Changing a minibinder against a nucleotidyl transferase domain

The target is a polymerase nucleotidyl transferase domain-containing protein from Eubacteriales.

Target sequence: MVRKESEIINEIGRLVQSLKKNIKVDSVILFGSYAKGTAVEDSDVDIAVISPEFGQNPLKDKQLIYRTIIKENIEPYFEIHTFTPSELKASNSYFISEIRSTGKKICTDSV

Starting binder sequence: HLSPEELRERANLRLAVRYFEEFIREFQREMREFRDSDPARVAELREIFDDELAEFVARAEKQRARGILDEDLEEAVEDVIARARAQ

Predicted starting complex, target first:
Amino acid sequence: MVRKESEIINEIGRLVQSLKKNIKVDSVILFGSYAKGTAVEDSDVDIAVISPEFGQNPLKDKQLIYRTIIKENIEPYFEIHTFTPSELKASNSYFISEIRSTGKKICTDSV
Amino acid sequence: HLSPEELRERANLRLAVRYFEEFIREFQREMREFRDSDPARVAELREIFDDELAEFVARAEKQRARGILDEDLEEAVEDVIARARAQ
């Protein structure tokens, strides 16, 4: 089933609300098939979570994301990537460049 | 056989297995980077890994006791735990 954007935004809001208890969250970017309008029934929802606190201990970053998903019973369709603001701005990675050029920044202030 | 809620919990555990596999791979990468250069970081990494393994095992056992694991998920859970314990 292709997800409605409003459902995705609501779930991102739940994720961000919980993450903010532990780290600063600068932004979340929806990218991939859902951002491009090419999603099909079994597509994961690709999101990038941007925090200046990521990258210092990548294993701890993954632990935090994992525990947040489980604790909040977040819908199992997210594929979550983590970046710093510096990585998002400056990286020459083809992957990150695609996020910058095609991604939709998600406003979560009204959570 | 399962309720909609129980089917969702099965799907969430299957997702947790995928994330835990990525977690093991990240642990392996970090250990390769710091094993020879930063013993304090190695000790921290081990603590984080062991703690998360204990949490994963506890959650899998809880869900097994509730009868929500099917045969494929049981195998995936046992395999990822065995791989984690070999680290």

All structures and binding outcomes here are computed predictions, not measurements.

The first candidate makes two changes in the binder's first helix, where A11 has no steady target contact and E30 rests against the target's P58. Do A11L and E30Q do anything to predicted binding? Not really, so the starting design stays. L11 only grazes the target's P76, and Q30 still rests on P58, a contact that apparently needs no charge.

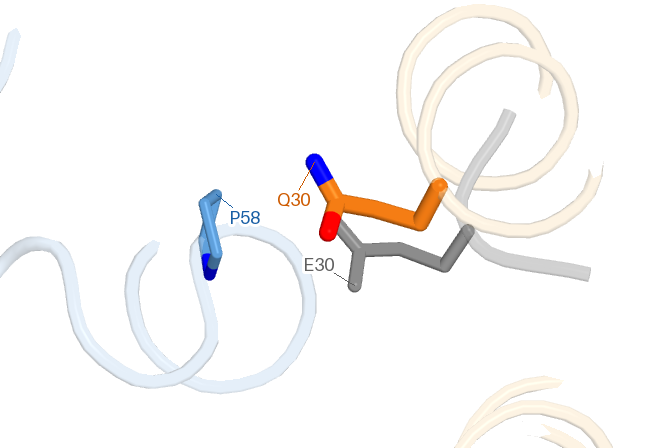
E30Q beside the target's P58, with the old side chain gray, the new one orange and target residues blue. The close-ups each come from a single predicted structure, whose polar contacts are dashed; the text follows the consensus of the predictions, so the two can differ.

Further along that helix, the binder's F23 packs against the target's L59, K62 and Q63. Is the F23Y variant predicted to bind worse than the best design so far? Yes, far worse, and it is dropped. No reliable bound structure emerges. Tyrosine adds only a hydroxyl, so this site may lack room for it or a way to satisfy a buried polar group.

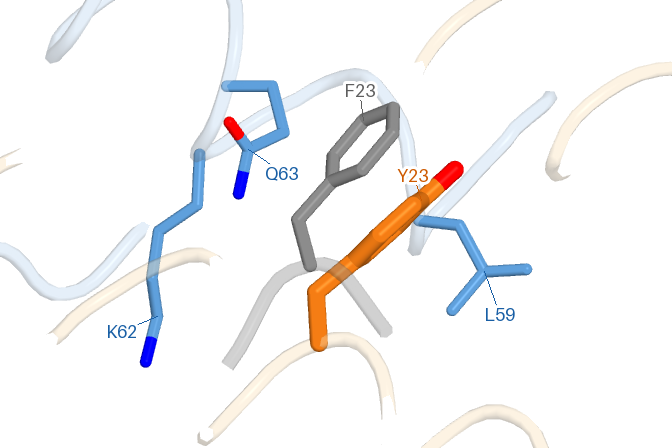
F23Y with the target's L59, K62 and Q63.

The binder's N12 hydrogen-bonds to the target's N73, while E55, on the second helix, just brushes the target's R67. Would a candidate with N12R and E55F be expected to bind better or worse? Better, and both changes are carried forward. R12 hydrogen-bonds to the backbone of N73 and packs against N73 and the target's P76. F55 lies across the target's R67, I70 and K71, where a ring can cover isoleucine and the nonpolar stems of the basic residues. Either change, or both, could explain the gain.

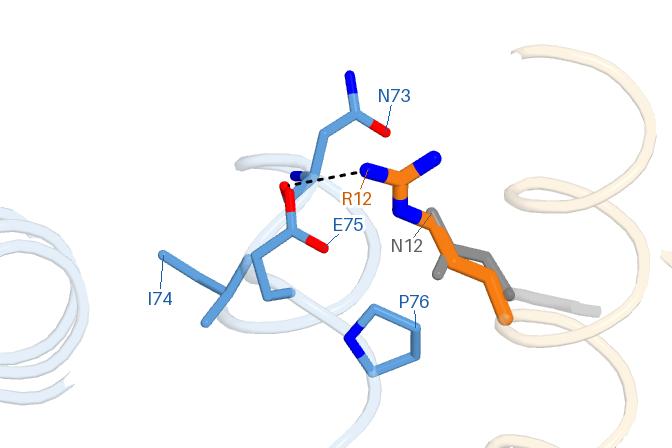
N12R with the target's N73, I74, E75 and P76.

In this updated binder, A11 touches the target's P76. Does A11L on its own do anything to predicted binding? Not really, and it is not kept. Leucine meets the same proline, so the extra bulk seems to find no useful new surface.

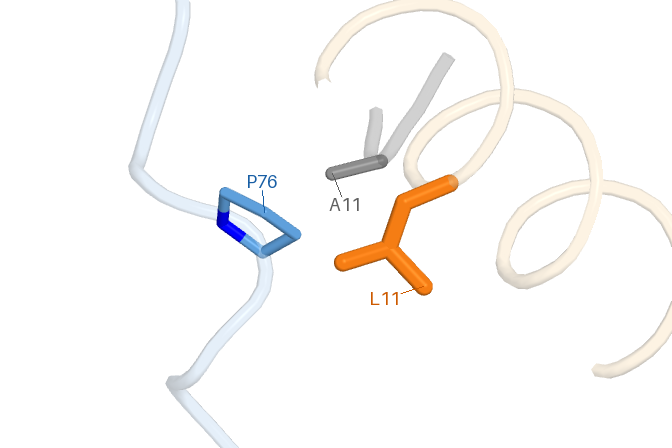
A11L beside the target's P76.

The binder's L15 also rests on P76, and its Y19 packs against the target's Y66 and I69 while hydrogen-bonding to the backbone of F78. Is a candidate with L15E and Y19I predicted to bind worse than the best design so far? Yes, and it is set aside. E15 touches the target's Y77, and I19 meets Y66 and Y77 but has no hydroxyl to offer F78. Losing that bond or placing a charge on a largely nonpolar patch could each be costly.

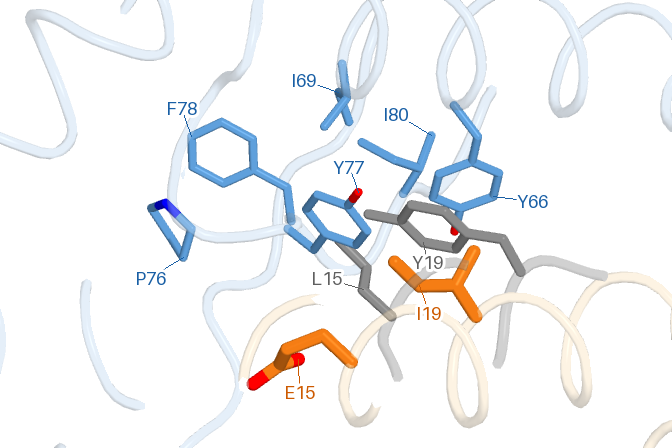
Y19I and L15E with the target's Y66, I69, P76, Y77, F78 and I80.

The binder's F23 now sits against the target's L59 and Q63. On the second helix, E52 hydrogen-bonds to Q63 and forms a salt bridge with the target's R67. Would F23D with E52T be expected to bind better or worse? Far worse, so neither is kept. The complex cannot be modelled with confidence. Aspartate replaces a nonpolar ring with a charge, and threonine is short and uncharged, so either could undermine the interface.

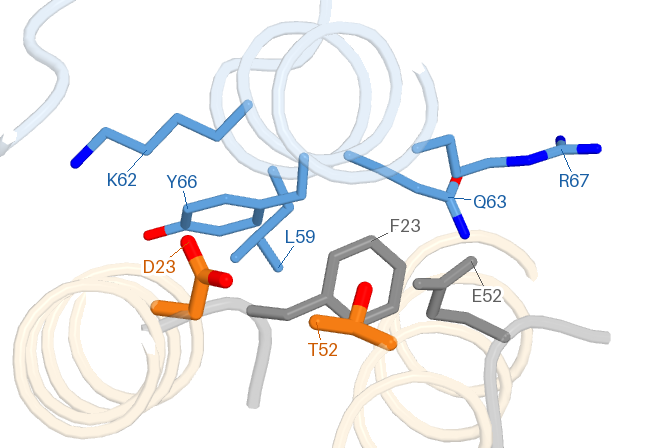
F23D and E52T with the target's L59, K62, Q63, Y66 and R67.

The binder's F27 packs against the target's L59, while D51 hydrogen-bonds to the target's Q63 and holds R67 through a salt bridge and a backbone hydrogen bond. Do F27S and D51W do anything to predicted binding? Yes, they weaken it greatly and are discarded. No dependable bound arrangement is found. Serine probably leaves L59 poorly covered, and tryptophan cannot pair with a positive charge as aspartate does, but their effects cannot be separated.

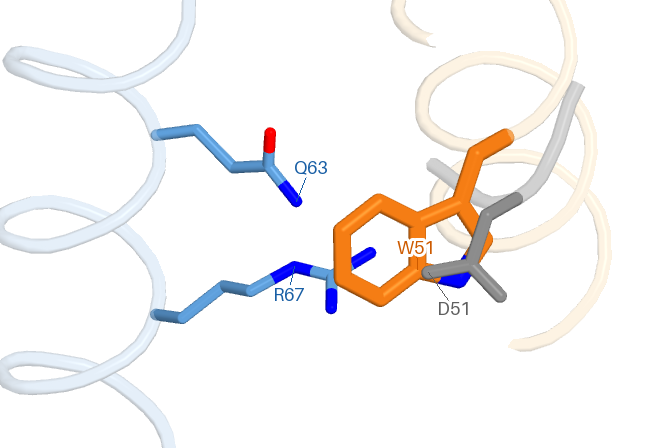
D51W with the target's Q63 and R67.

Back on the first helix, the binder's L15 lies against the target's P76. Is the L15H variant predicted to bind worse than the best design so far? No, it is far better, and H15 is carried forward. Histidine packs against the target's Y77. The binder's R18 joins it there, while its R12 settles against the target's E75 and its A16 against I70. A compact, polar ring may suit Y77 and help seat the helix. Touching Y77 is probably not the whole explanation, since E15 does that too.

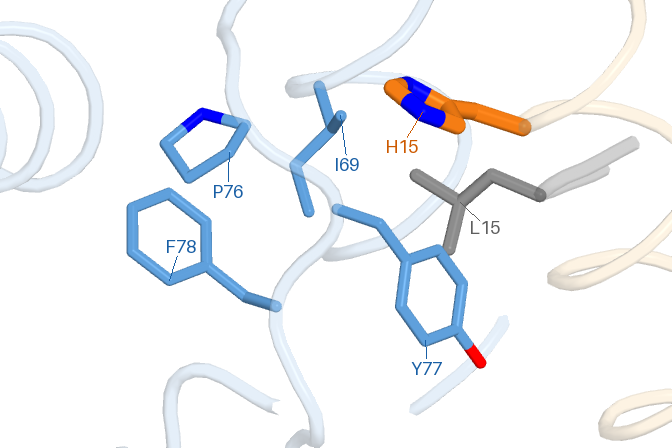
L15H with the target's I69, P76, Y77 and F78.

The binder's Y19 now packs against the target's Y66, I69 and Y77, and still hydrogen-bonds to the F78 backbone. Would the Y19L variant be expected to bind better or worse? Worse, so tyrosine stays. Leucine keeps those packing partners and adds the target's I70, but loses the hydrogen bond. Together with the Y19I candidate, this suggests that nonpolar packing cannot make up for tyrosine's ring and hydroxyl.

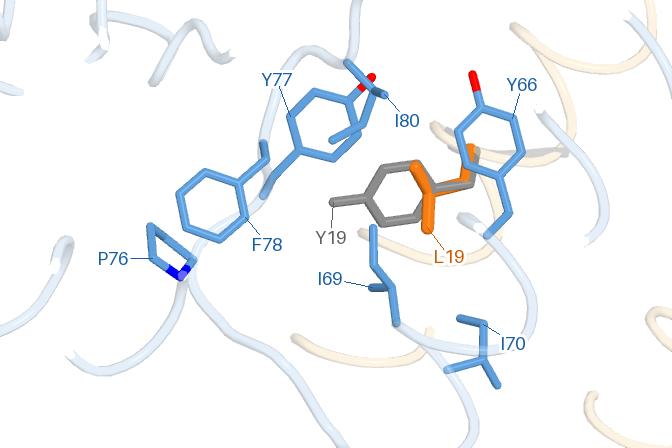
Y19L with the target's Y66, I69, I70, P76, Y77, F78 and I80.

The binder's R18 forms a salt bridge with the target's D44 and leans on Y77, while R41, on the second helix, hydrogen-bonds to the backbone of the target's Q56. Do R18Y and R41G do anything to predicted binding? Not really, and they are not adopted. Y18 retains the Y77 contact, and G41 has no steady partner. Both lost polar bonds seem dispensable, perhaps because water competes for them, though offsetting effects are possible.

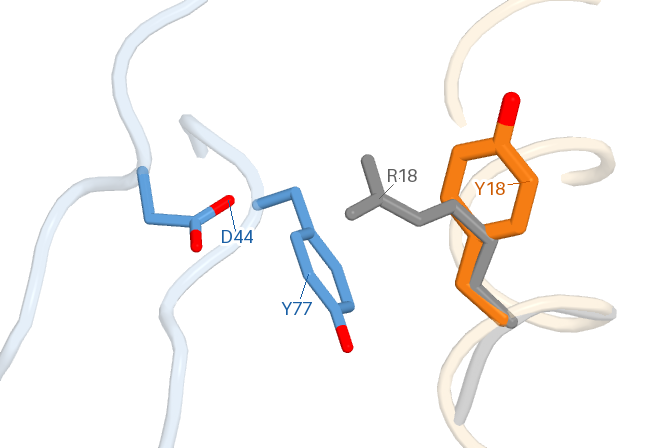
R18Y with the target's D44 and Y77.

The binder's E22 rests on the target's Y66, close to the like charge of E79, and its I48 packs against the target's L59 and K60. Is a candidate with E22D and I48L predicted to bind worse than the best design so far? No, it is about equivalent, and the design is left unchanged. L48 keeps the same partners, as suits a similar nonpolar side chain. D22 gains a salt bridge with the target's K62 and a hydrogen bond to Y66, with no evident net benefit.

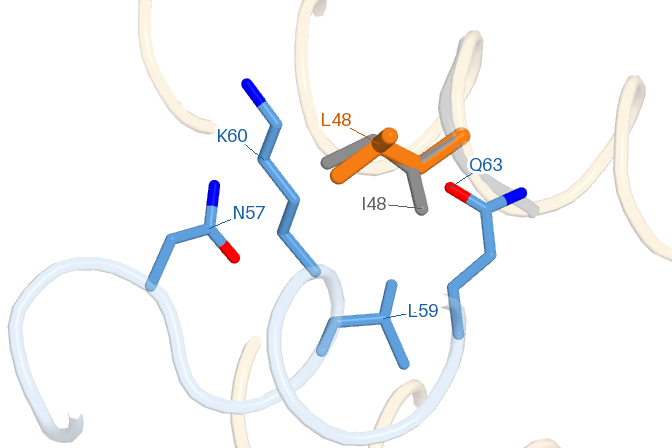
I48L with the target's N57, L59, K60 and Q63.

The binder's F27 still has the target's L59 as its partner. Would the F27I variant be expected to bind better or worse? Far worse, and it is dropped. Isoleucine also touches L59, but farther along the helix the binder's R12 loses the target's E75 and its H15 loses Y77. The local contacts do not explain the drop. As F27S also appears in a much weaker prediction, the large ring may help position the whole helix.

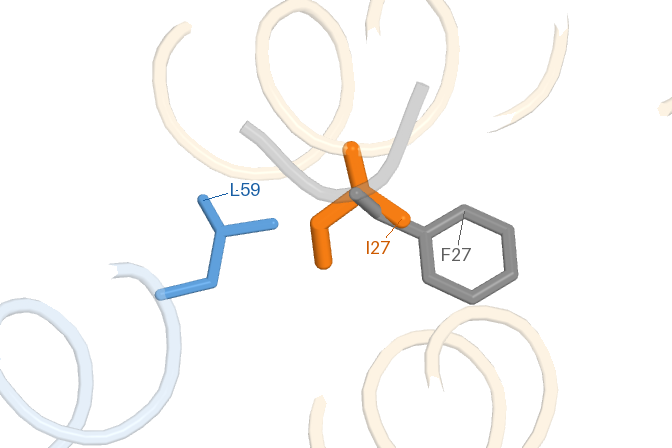
F27I beside the target's L59.

The binder's H15 sits against the target's Y77. Does H15W do anything to predicted binding? Yes, it weakens it, so histidine stays. Tryptophan packs against the target's Y66, I69 and P76 and hydrogen-bonds to the F78 backbone, yet neither it nor the binder's R18 rests on Y77. The larger ring seems to favor a different, less suitable seating despite its new contacts.

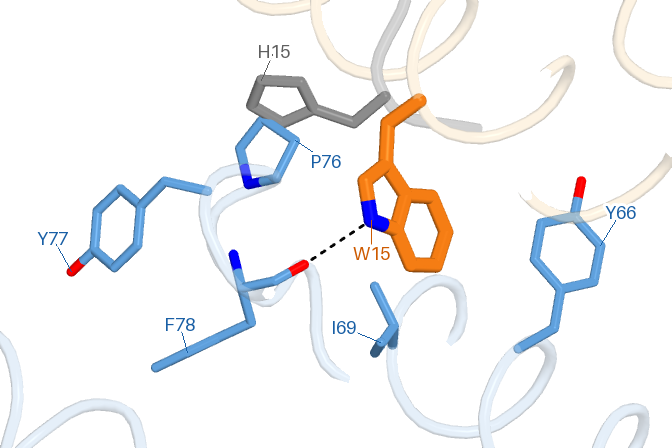
H15W with the target's Y66, I69, P76, Y77 and F78.

The binder's A16, on the first helix, touches the target's I70, and L45, on the second, touches L59. Is a candidate with A16Y and L45W predicted to bind worse than the best design so far? Yes, far worse, and both are discarded. Y16 still meets I70, while W45 meets L59 and both packs against and hydrogen-bonds to the target's N57. However, the binder's R12 again parts from E75, and its H15 from Y77. Either bulky ring may push the binder out of position.

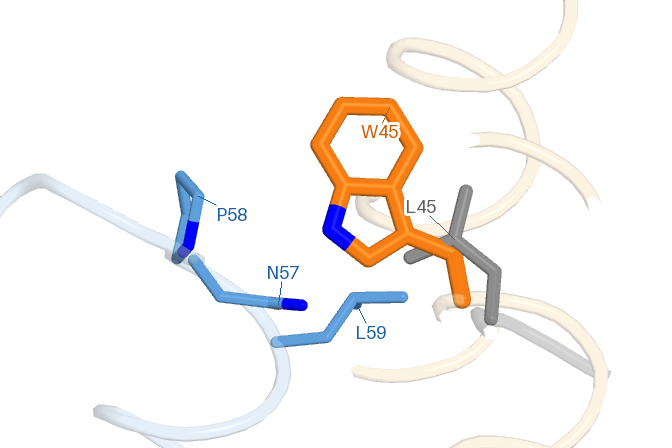
L45W with the target's N57, P58 and L59.

The binder's H15 lies on the target's Y77, and R59, on the second helix, lies on the target's I70. Would H15M with R59F be expected to bind better or worse? Far worse, so neither is kept. F59 stays on I70, but M15 turns to the target's I69 and P76, and the binder's R12 loses its salt bridge with E75. This resembles the shift with tryptophan and points to the loss of histidine, though R59F may contribute.

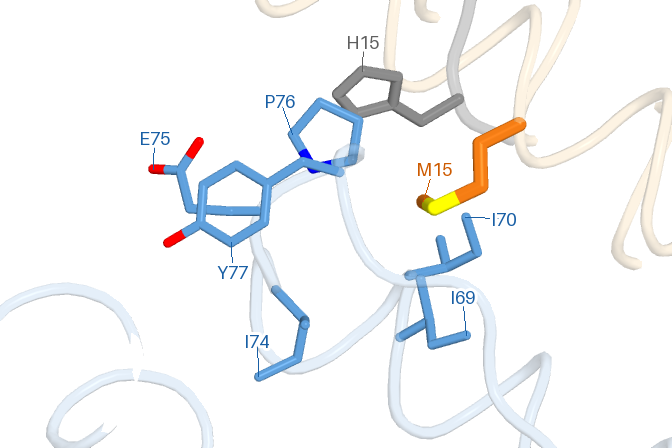
H15M with the target's I69, I70, I74, E75, P76 and Y77.

The binder's E22 rests on the target's Y66 near the negative E79, and its E30 rests on the target's P58. Do E22R and E30Q do anything to predicted binding? Not really, and the best design so far stands. R22 keeps Y66 and forms a salt bridge with E79, while Q30 keeps P58. Since glutamate, aspartate and arginine all appear in similarly rated candidates, charge at position 22 seems to matter little.

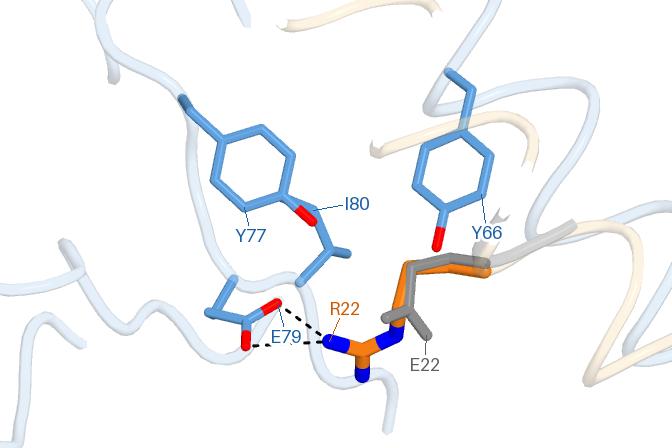
E22R with the target's Y66, Y77, E79 and I80.

The best design overall carries N12R, L15H and E55F. It is predicted to bind far better than the starting design, with a confidently modelled interface.

Final binder sequence: HLSPEELRERARLRHAVRYFEEFIREFQREMREFRDSDPARVAELREIFDDELAFFVARAEKQRARGILDEDLEEAVEDVIARARAQ

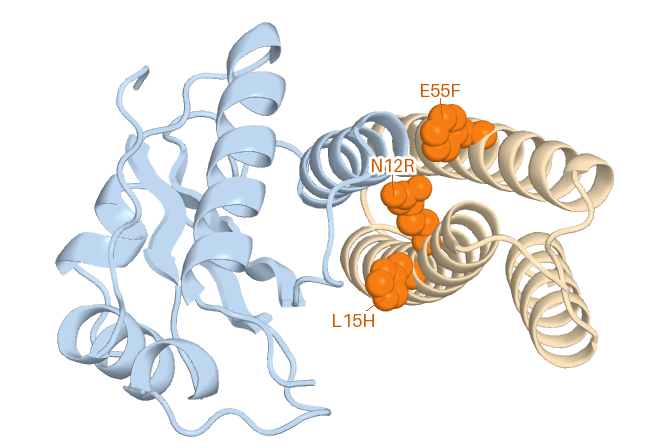
The whole final complex, with the target pale blue, the binder pale orange and side chains that differ from the start as orange spheres.

For this target, the predictions favor phenylalanine at binder positions 23 and 27 against the target's L59, tyrosine at 19 reaching the target's F78 backbone, and histidine at 15 against the target's Y77. They also favor arginine at 12 near the target's N73 and E75 together with phenylalanine at 55 over its R67, I70 and K71, a pair tested only jointly. Acidic side chains at binder positions 51 and 52, facing the target's Q63 and R67, look worth keeping, although neither was changed alone.

Binder positions 11, 18, 22, 30, 41 and 48 appear tolerant of the changes tried, and extra salt bridges from 22 bring no predicted gain. The predictions argue against polar groups at 23, smaller side chains at 27, aliphatic ones at 19, tryptophan at 15, and bulky rings at 16 and 45 together. Above all, they favor side chains that fit and keep the helices seated over those that merely add contacts.